The target is the Holliday junction resolvase RuvC from Bacteroidota, shown here as a sequence that may be just one domain of the protein.

Target: MPKPKNNLVFSVYPNSSGFGFVYMAGPRKLIDFGSVRISPINNRKVMDRIKKAIEYFQPLILVVQDPKGRTSRTGKRVKRLISNISKYATQNNLTVTQYSRDRIREVFEQFGVVTKYEISQVLITEFKELERKSPKPRKLWTSEDRNMAIFDALSLALTWYYLNE

Starting binder, an 87-residue minibinder: SLREKLASKIREVAKSIREDPNFNLSSRKQVIALGLVYFDLAFGPKIADKERHRKSLEILRELARKEGNEKRAEAISEAIELLEKIQ

In silico complex, binder last:
């Protein structure tokens, strides 16, 4: 059993094809990460994977996107999934925090960076583990949802660390 | 604190660049470089790659001077001085 840390964060970013995740023991300590694709997409299968990850990692804090932001385009299936993730995490005594895209953007504006691409370039430089996952600038919106989900999850986790220092 | 002063100066420079009506690809690289400095200030007890940050800030200062933006160049000079005093 690993020694508990005050800020063991599991961050999950669901999307149209699965989810991105990171598991962190501090704002500079990326322990694990991934982009999980489930085809055909199915909330039960996604929940099963997330439950297994929570059981394995034993986090203290779960961070997930807030689907109710002003500019949210999150569909009904993903909104239900986020609700289910939050309920499961609460039932398992995790602290659950949700951040909208706008909230994440506000935090990263302190860094002087605004777009997902700019954020990803800062994060790749700081987390060398992610070099192989770099999105290309011209193809960010065409085929990069899988890898971008990792950076979305990392941005969620770092927002939590930034706000809860 | 010196960290808070440097962070404030980095935000000032980044805002100046972002709000410039001539914002372009070079501007984007500049704000990413500033974001790297801010990350070290926000998330760590130490500043990693202090020498790299100094070199980046010197390049940004030269670019500001070439554009005739003396206010931005002065802010960057202050950031370099603060960076050198930290640790």
């Amino acid at each position: 059993m690993p020694k508990p840390k005050n800020n063991l964060v599991f961050s999950v970013y669901p999307n149209s094809s699965g989810f991105g995740f990171v598991y962190m023991a501090g704002p500079r300590k990326l322990i694990d990460f991934g982009s999980v694709r489930i085809s055909p997409i199915n909330n039960r299968k996604v929940m099963d994977r997330i439950k297994k990850a929570i059981e394995y990692f034993q986090p203290l804090i779960l961070v997930v996107q807030d689907p109710k932001g002003r500019t949210s385009r999150t569909g009904k299936r993903v909104k239900r999934l986020i609700s289910n993730i939050s309920k499961y995490a609460t039932q398992n005594n995790l602290t659950v925090t949700q951040y909208s895209r706008d909230r994440i953007r506000e935090v990263f504006e302190q860094f002087g960076v605004v777009t997902k691409y700019e954020i990803s370039q800062v994060l790749i430089t700081e987390f060398k583990e992610l070099e192989r996952k770099s999105p290309k600038p011209r193809k960010l919106w065409t085929s990069e949802d899988r890898n971008m989900a990792i950076f979305d999850a990392l941005s969620l986790a770092l927002t939590w660390y930034y706000l809860n220092e | 604190s010196l960290r808070e002063k440097l962070a404030s100066k980095i935000r000032e420079v980044a805002k100046s660049i972002r709000e410039d009506p001539n914002f372009n690809l070079s501007s984007r690289k500049q704000v990413i470089a500033l974001g790297l400095v801010y990350f070290d200030l926000a998330f760590g007890p130490k500043i990693a790659d202090k020498e790299r940050h100094r070199k980046s800030l010197e390049i940004l200062r030269e670019l500001a001077r070439k554009e005739g933006n003396e206010k931005r160049a002065e802010a960057i000079s202050e950031a370099i001085e603060l960076l050198e005093k930290i640790q």

Every structure and every binding effect described here comes out of a computer model; none of it has been measured in a laboratory.

The first round makes one substitution, F to M at position 43 of the binder. This residue sits on helix 2, where the phenylalanine packs against the target's P27, F111, L158, Y161 and Y162, and its backbone hydrogen-bonds to the target's R28. With methionine there, predicted affinity is lower, and the starting design remains the running best. M43 still packs on P27, L158 and Y162, but contact with F111 and Y161 goes, as does the backbone hydrogen bond. The likely reason is that a flexible, non-aromatic chain covers less of this largely aromatic patch than a ring does.

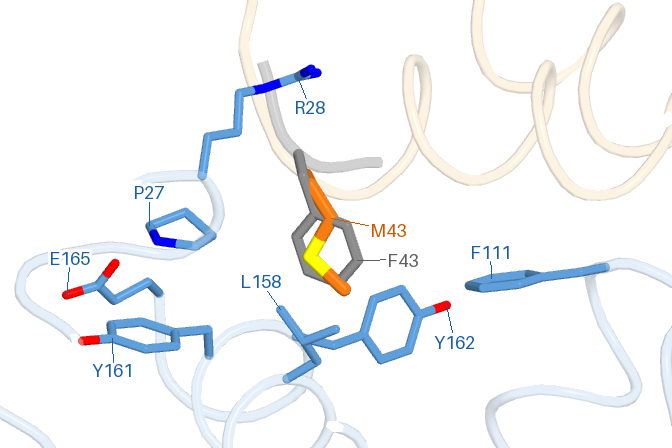
F43M in close-up, with the old side chain in gray, the new one in orange and the target's residues, including F111, L158, Y161 and Y162, in blue. Only one of the repeated predictions is pictured each time, with dashes for its possible hydrogen bonds; the text counts only contacts that most of the models share.

The next round brings three substitutions: E to R at position 4, I to V at position 32 and L to I at position 36. E4, on helix 1, has no steady contact with the target. On helix 2, I32 packs on the target's E118 and Q121, while L36 packs on V122, T125 and E126. Predicted binding is greatly improved, and all three changes are carried forward. Yet the contacts hardly move: V32 keeps both of its neighbors, I36 keeps V122 and T125 but drops E126, and R4 still touches nothing steadily. The contacts don't account for so large a gain, and the round can't say which substitution earns it.

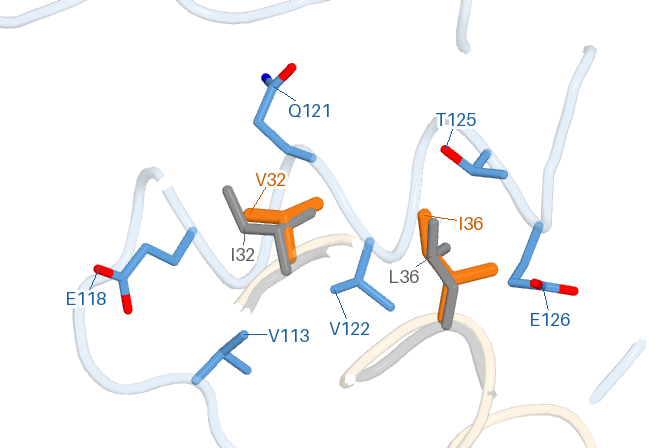
I32V and L36I in close-up, near the target's E118, Q121, V122 and T125.

Now Y to K at position 38, on helix 2. The tyrosine packs on the target's Q110 and F111 and hydrogen-bonds to Y162. The lysine variant is far less likely to bind, by the model, and is dropped. K38 still lies against Q110 and F111, and its side chain hydrogen-bonds to the backbone of Q110, but the link to Y162 is gone. Nearby, the binder's F39 loses its packing on the target's R28, while the backbone of D40 gains a hydrogen bond to that same arginine. A charged, non-aromatic chain is probably a poor stand-in for a tyrosine ring between F111 and Y162.

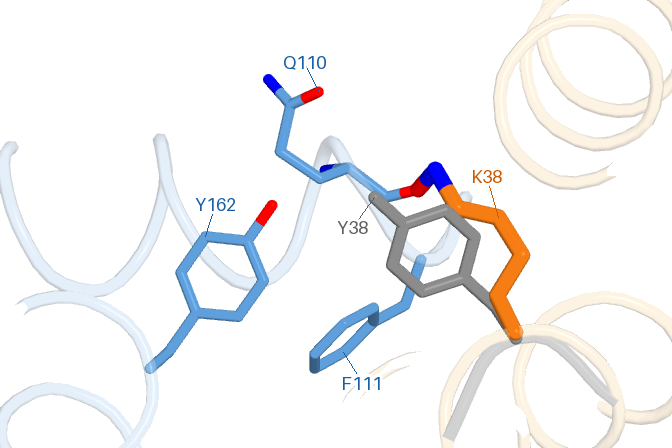
Y38K in close-up, with the target's Q110, F111 and Y162.

Three neighbors on helix 2 change together in the following round: Y to L at position 38, F to Y at position 39 and F to V at position 43. Y38 and F43 have the contacts already described; F39 packs on the target's R28, F111, V122, L123, E126, F127 and L158. Predicted affinity falls steeply, and the running best stands. L38 reaches only F111. Y39 hydrogen-bonds to the backbone of P27 but packs on fewer residues, and V43 is left with P27 and R28. Less hydrophobic and aromatic contact is the likely common thread, though the round can't divide the blame among the three.

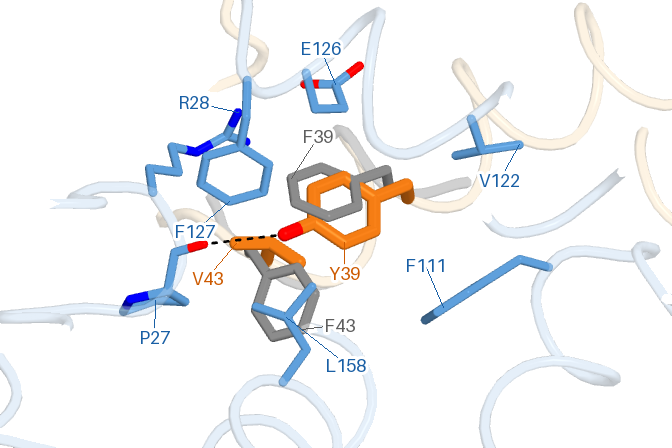
F39Y and F43V in close-up, with target residues including P27, R28, F111 and L158.

Next comes F to Y at position 23, in the loop before helix 2, where the phenylalanine only grazes the target's E118. One added hydroxyl makes binding far less likely in the model, so F23 stays. The new tyrosine does hydrogen-bond to E118, and two small packing contacts appear elsewhere, from the binder's A14 to G112 and from its V31 to V113. But the binder's own R28 loses its salt bridge with E118. Perhaps the tyrosine disturbs that charge pair, and a neutral hydrogen bond doesn't make up for it.

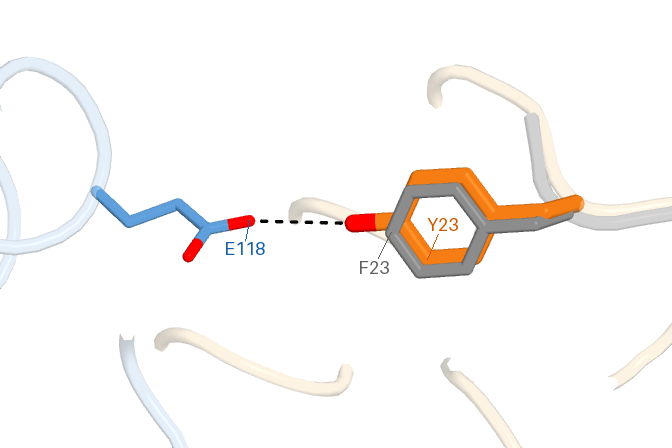
F23Y in close-up, beside the target's E118.

Another triple follows: D to N at position 40, F to K at position 43 and R to A at position 52. D40, on helix 2, forms a salt bridge with the target's R28, although it also sits near the like-charged E126. R52, on helix 3, forms a salt bridge with E126, and F43 fills its aromatic patch. Predicted binding is far weaker, and none of the three is kept. The model no longer places the binder with any confidence, so there are no new contacts to read. The set removes two charge pairs and puts a lysine where a ring had been, which plausibly explains the drop, but no single change can be singled out.

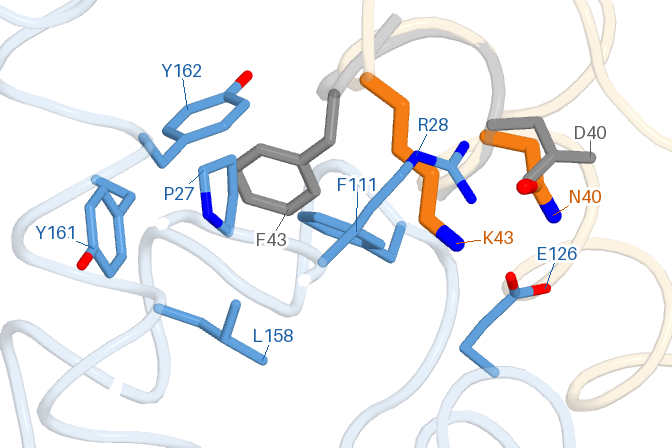
F43K and D40N, with the variant laid onto the earlier design's pose, near target residues including R28, F111, E126 and Y162.

In the next round, R becomes Y at position 11, G becomes N at position 44 and R becomes K at position 52. R11, on helix 1, packs on the target's Q110; G44, in the loop after helix 2, just brushes R28; R52 holds its salt bridge with E126. Predicted affinity is far lower, and the running best is unchanged. Two of the newcomers look busy: Y11 packs on E109 and Q110, and N44 both packs on and hydrogen-bonds to R28. K52, however, only skims T125. The lost salt bridge with E126 is the most visible cost, and may be why the set fails.

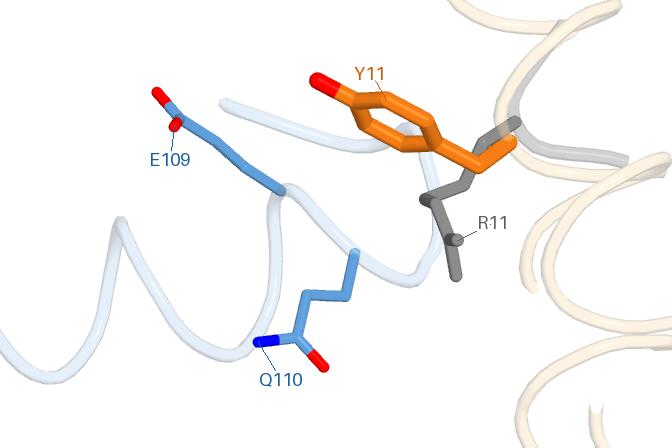
R11Y in close-up, with the target's E109 and Q110.

Position 32 now returns to its original residue, V to I, as the only substitution. The valine packs on the target's E118 and Q121. This time predicted affinity increases, and I32 joins the running best. It packs on the same two residues, and the backbone of D40 gains a hydrogen bond to the target's R28. Isoleucine is slightly larger than valine and probably fills the space a little better. The result also suggests that valine was not the source of the earlier gain at positions 4, 32 and 36.

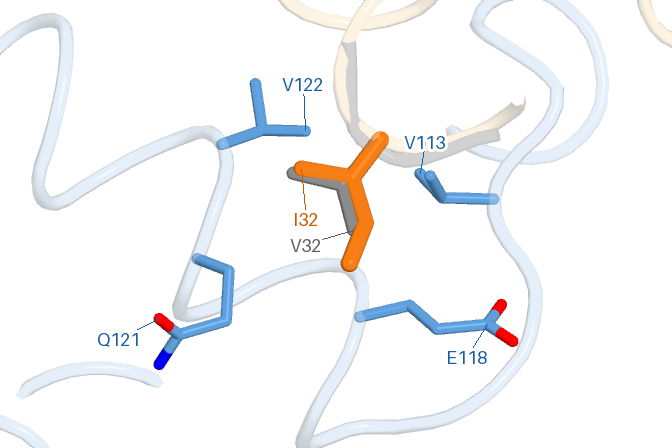
V32I in close-up, with the target's V113, E118, Q121 and V122.

The round after that trades two arginines for lysines, R to K at positions 18 and 28, and changes K to A at position 46. R18, on helix 1, hydrogen-bonds through its side chain to the backbone of G112, packs on V114 and forms a salt bridge with E118. The binder's R28, on helix 2, pairs with the same E118. K46, in a loop, barely meets the target's R28. By the model, the variant is far less likely to bind, and the arginines stay. No dependable pose comes back. Lysine keeps the positive charge but has fewer hydrogen-bonding groups than arginine, which may matter here; the effect of K46A can't be separated out.

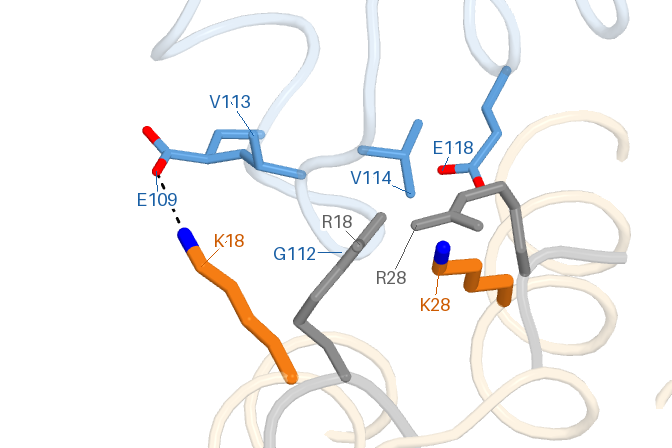
R18K and R28K in close-up, with the target's E109, G112, V113, V114 and E118.

Next, I to S at position 36, F to Y at position 43 and G to Y at position 44. I36 packs on the target's V122 and T125, F43 on its five-residue patch, and G44 scarcely touches R28. Predicted binding is sharply reduced, and the set is discarded, even though the new contacts look generous. S36 hydrogen-bonds to E126. Y43 packs on all five residues and its side chain hydrogen-bonds to the backbone of L158. Y44 packs on and hydrogen-bonds to R28. Against that, S36 no longer packs on V122 or T125, and hydrogen bonds from R11 to Q110 and from Y38 to Y162 disappear. Small, polar serine is probably a poor fit beside V122, but the three effects remain tangled.

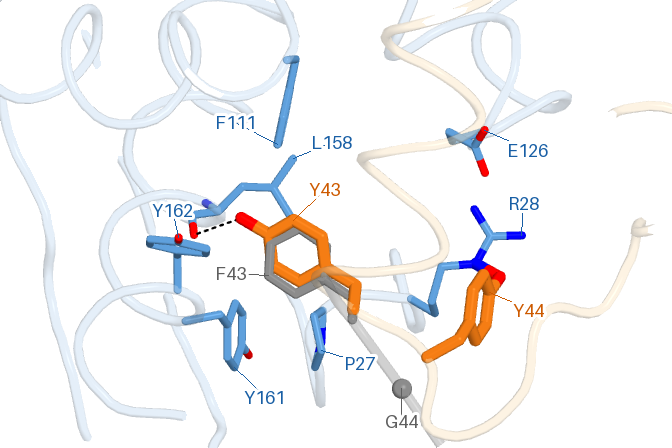
F43Y and G44Y in close-up, with target residues including R28, F111, L158 and Y162.

The following set is F to I at position 23, G to S at position 35 and F to I at position 43. F23 grazes the target's E118, G35 sits on helix 2 lightly touching F111 and V122, and F43 is the aromatic anchor seen before. Predicted affinity drops a long way, and the running best holds. The model can't settle on a binding pose. Isoleucine at position 43 is greasy but has no ring, a plausible weakness against F111, Y161 and Y162, though the other two changes may share the blame.

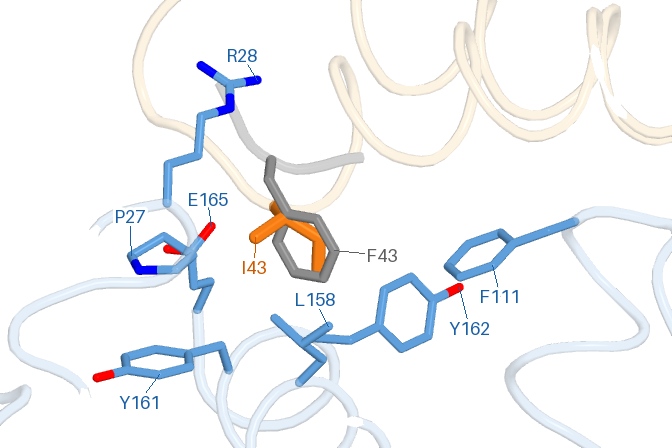
F43I in close-up, with target residues including F111, L158, Y161 and Y162.

A single substitution comes next, R to M at position 18. It tests the helix 1 arginine that touches the target's G112, V114 and E118. Predicted binding is far worse, and R18 is retained. With methionine, the complex has no trustworthy placement. Here one residue carries the whole effect, and the likely reason is simple: methionine is uncharged, so it can't form the salt bridge with E118.

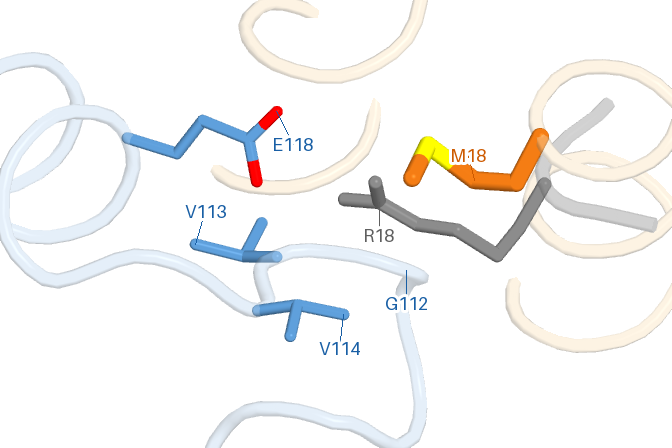
R18M in close-up, with the target's G112, V113, V114 and E118.

Three more helix 2 positions then change at once: R to N at position 28, I to F at position 32 and I to M at position 36. The binder's R28 pairs with the target's E118, I32 packs on E118 and Q121, and I36 packs on V122 and T125. The result is a variant far less likely to bind, by the model, and it goes no further. Again the pose is unreliable. Asparagine can't replace the positive charge facing E118, which probably hurts, but the two hydrophobic swaps may contribute as well.

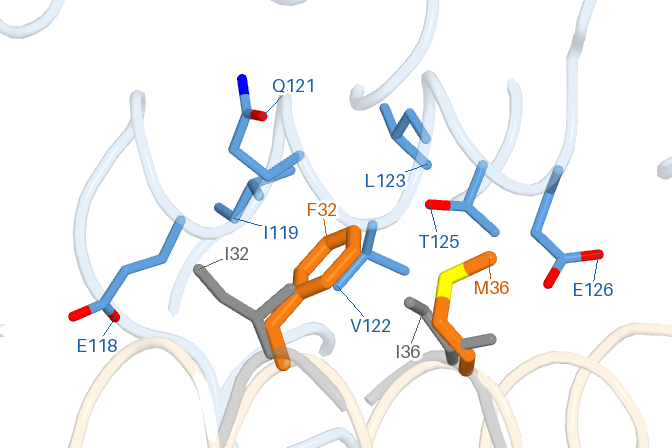
I32F and I36M, with the variant laid onto the earlier design's pose, near target residues including E118, Q121, V122 and T125.

Now G to A at position 35 alone. The glycine makes only light contact with the target's F111 and V122. Predicted affinity is essentially unchanged, so the glycine version remains the running best. A35 packs on F111 and V113. In exchange, F39 loses V122, A42 loses F111, and the D40 backbone loses its hydrogen bond to the target's R28. The small gains and losses seem to cancel.

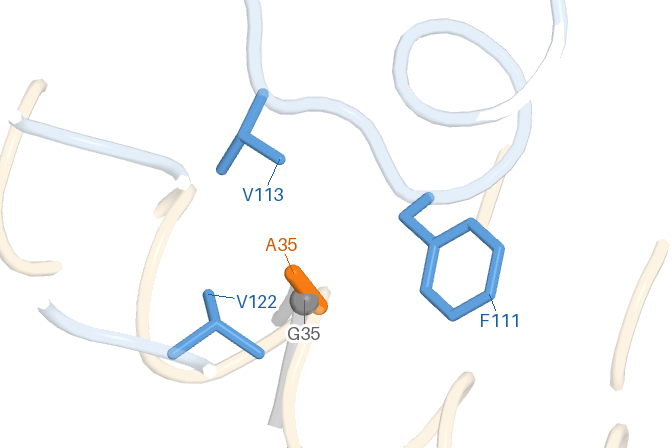
G35A in close-up, with the target's F111, V113 and V122.

The same G to A at position 35 returns with two companions, L to D at position 25 and I to T at position 76. L25, at the start of helix 2, and I76, on helix 4, have no steady contact with the target. Predicted binding is improved, and all three enter the running best. The contact changes are the same as with G35A alone, and D25 and T76 touch nothing steadily either. Since the alanine by itself made no real difference, the gain probably depends on one or both of its companions, but the contacts don't show how.

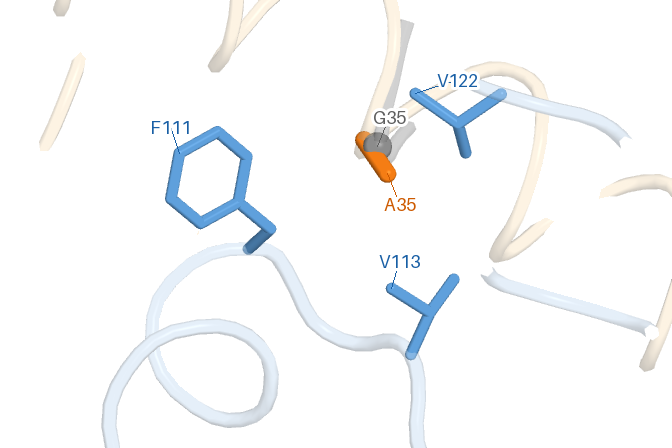
G35A in close-up, made together with L25D and I76T, with the target's F111, V113 and V122.

From this design, the next round changes A to L at position 35, D to Y at position 40 and G to I at position 44. A35 packs on the target's F111 and V113, D40 pairs with R28, and G44 lies close to R28 without firm contact. Predicted affinity decreases severely, and A35, D40 and G44 all stay. The model finds no convincing pose. Tyrosine lacks the negative charge that pairs with R28, one likely problem among three changes that can't be separated.

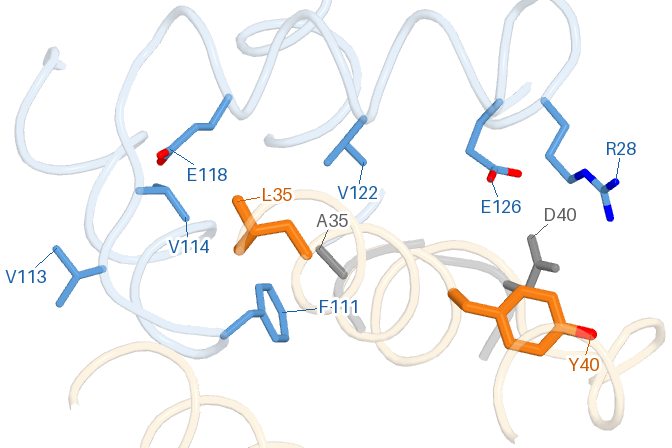
A35L and D40Y in close-up, with target residues including R28, F111, V113 and E126.

The last round substitutes R to N at position 11, R to E at position 18 and D to K at position 40. R11 packs on and hydrogen-bonds to the target's Q110, R18 pairs with E118, and D40 pairs with R28. Binding is predicted to be far weaker, and the running best survives. The pose can't be trusted here either. Two of the changes reverse a charge, setting glutamate toward E118 and lysine toward R28, so repulsion is the probable cause, with R11N's share unknown.

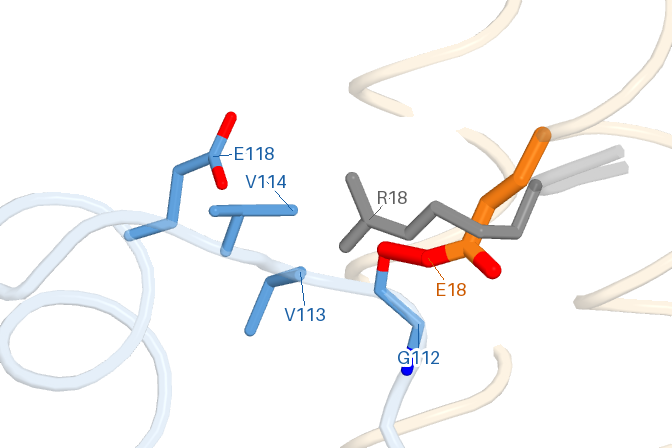
R18E in close-up, with the target's G112, V113, V114 and E118.

The overall best is therefore the design from the round that added L25D, G35A and I76T. It differs from the start at those three positions and by E4R and L36I, and its predicted affinity is far higher than the starting design's.

Final binder: SLRRKLASKIREVAKSIREDPNFNDSSRKQVIALAIVYFDLAFGPKIADKERHRKSLEILRELARKEGNEKRAEATSEAIELLEKIQ

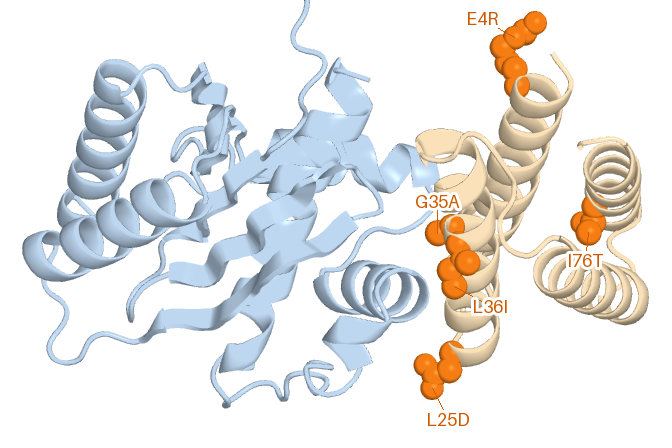
The whole final complex, with the target in pale blue, the binder in pale orange and the side chains that differ from the start as orange spheres.

What the predictions favor is a binder whose helix 2 lays aromatic and hydrophobic side chains on the target, framed by well-placed charges. Position 43 wants phenylalanine: methionine alone is worse, and valine, lysine, tyrosine and isoleucine all appear in losing sets. Position 38 wants tyrosine, since lysine alone fails badly. F39 has broad contacts, but its one replacement was tested only in company. Positions 32 and 36 suit isoleucine, beside E118 and Q121 and beside V122 and T125; the evidence is cleaner at 32, where isoleucine beats valine directly.

Among the charges, R18 is the clearest requirement, because losing it alone is ruinous in the model. The binder's R28, also facing E118, D40, facing the target's R28, and R52, facing E126, look worth keeping too, though each was changed only alongside others. Position 35 accepts glycine or alanine; serine and leucine there appear only in failed sets. F23 is best left alone, even though it barely touches the target.

The predictions advise against reversing charges opposite E118 or R28, and against trading the aromatic side chains for a new hydrogen bond. Added contacts are no guarantee, as Y23 shows. Nor is the interface everything: changes at positions 4, 25 and 76, which have no steady contact with the target, arrive in sets that improve the prediction, for reasons the contacts leave open.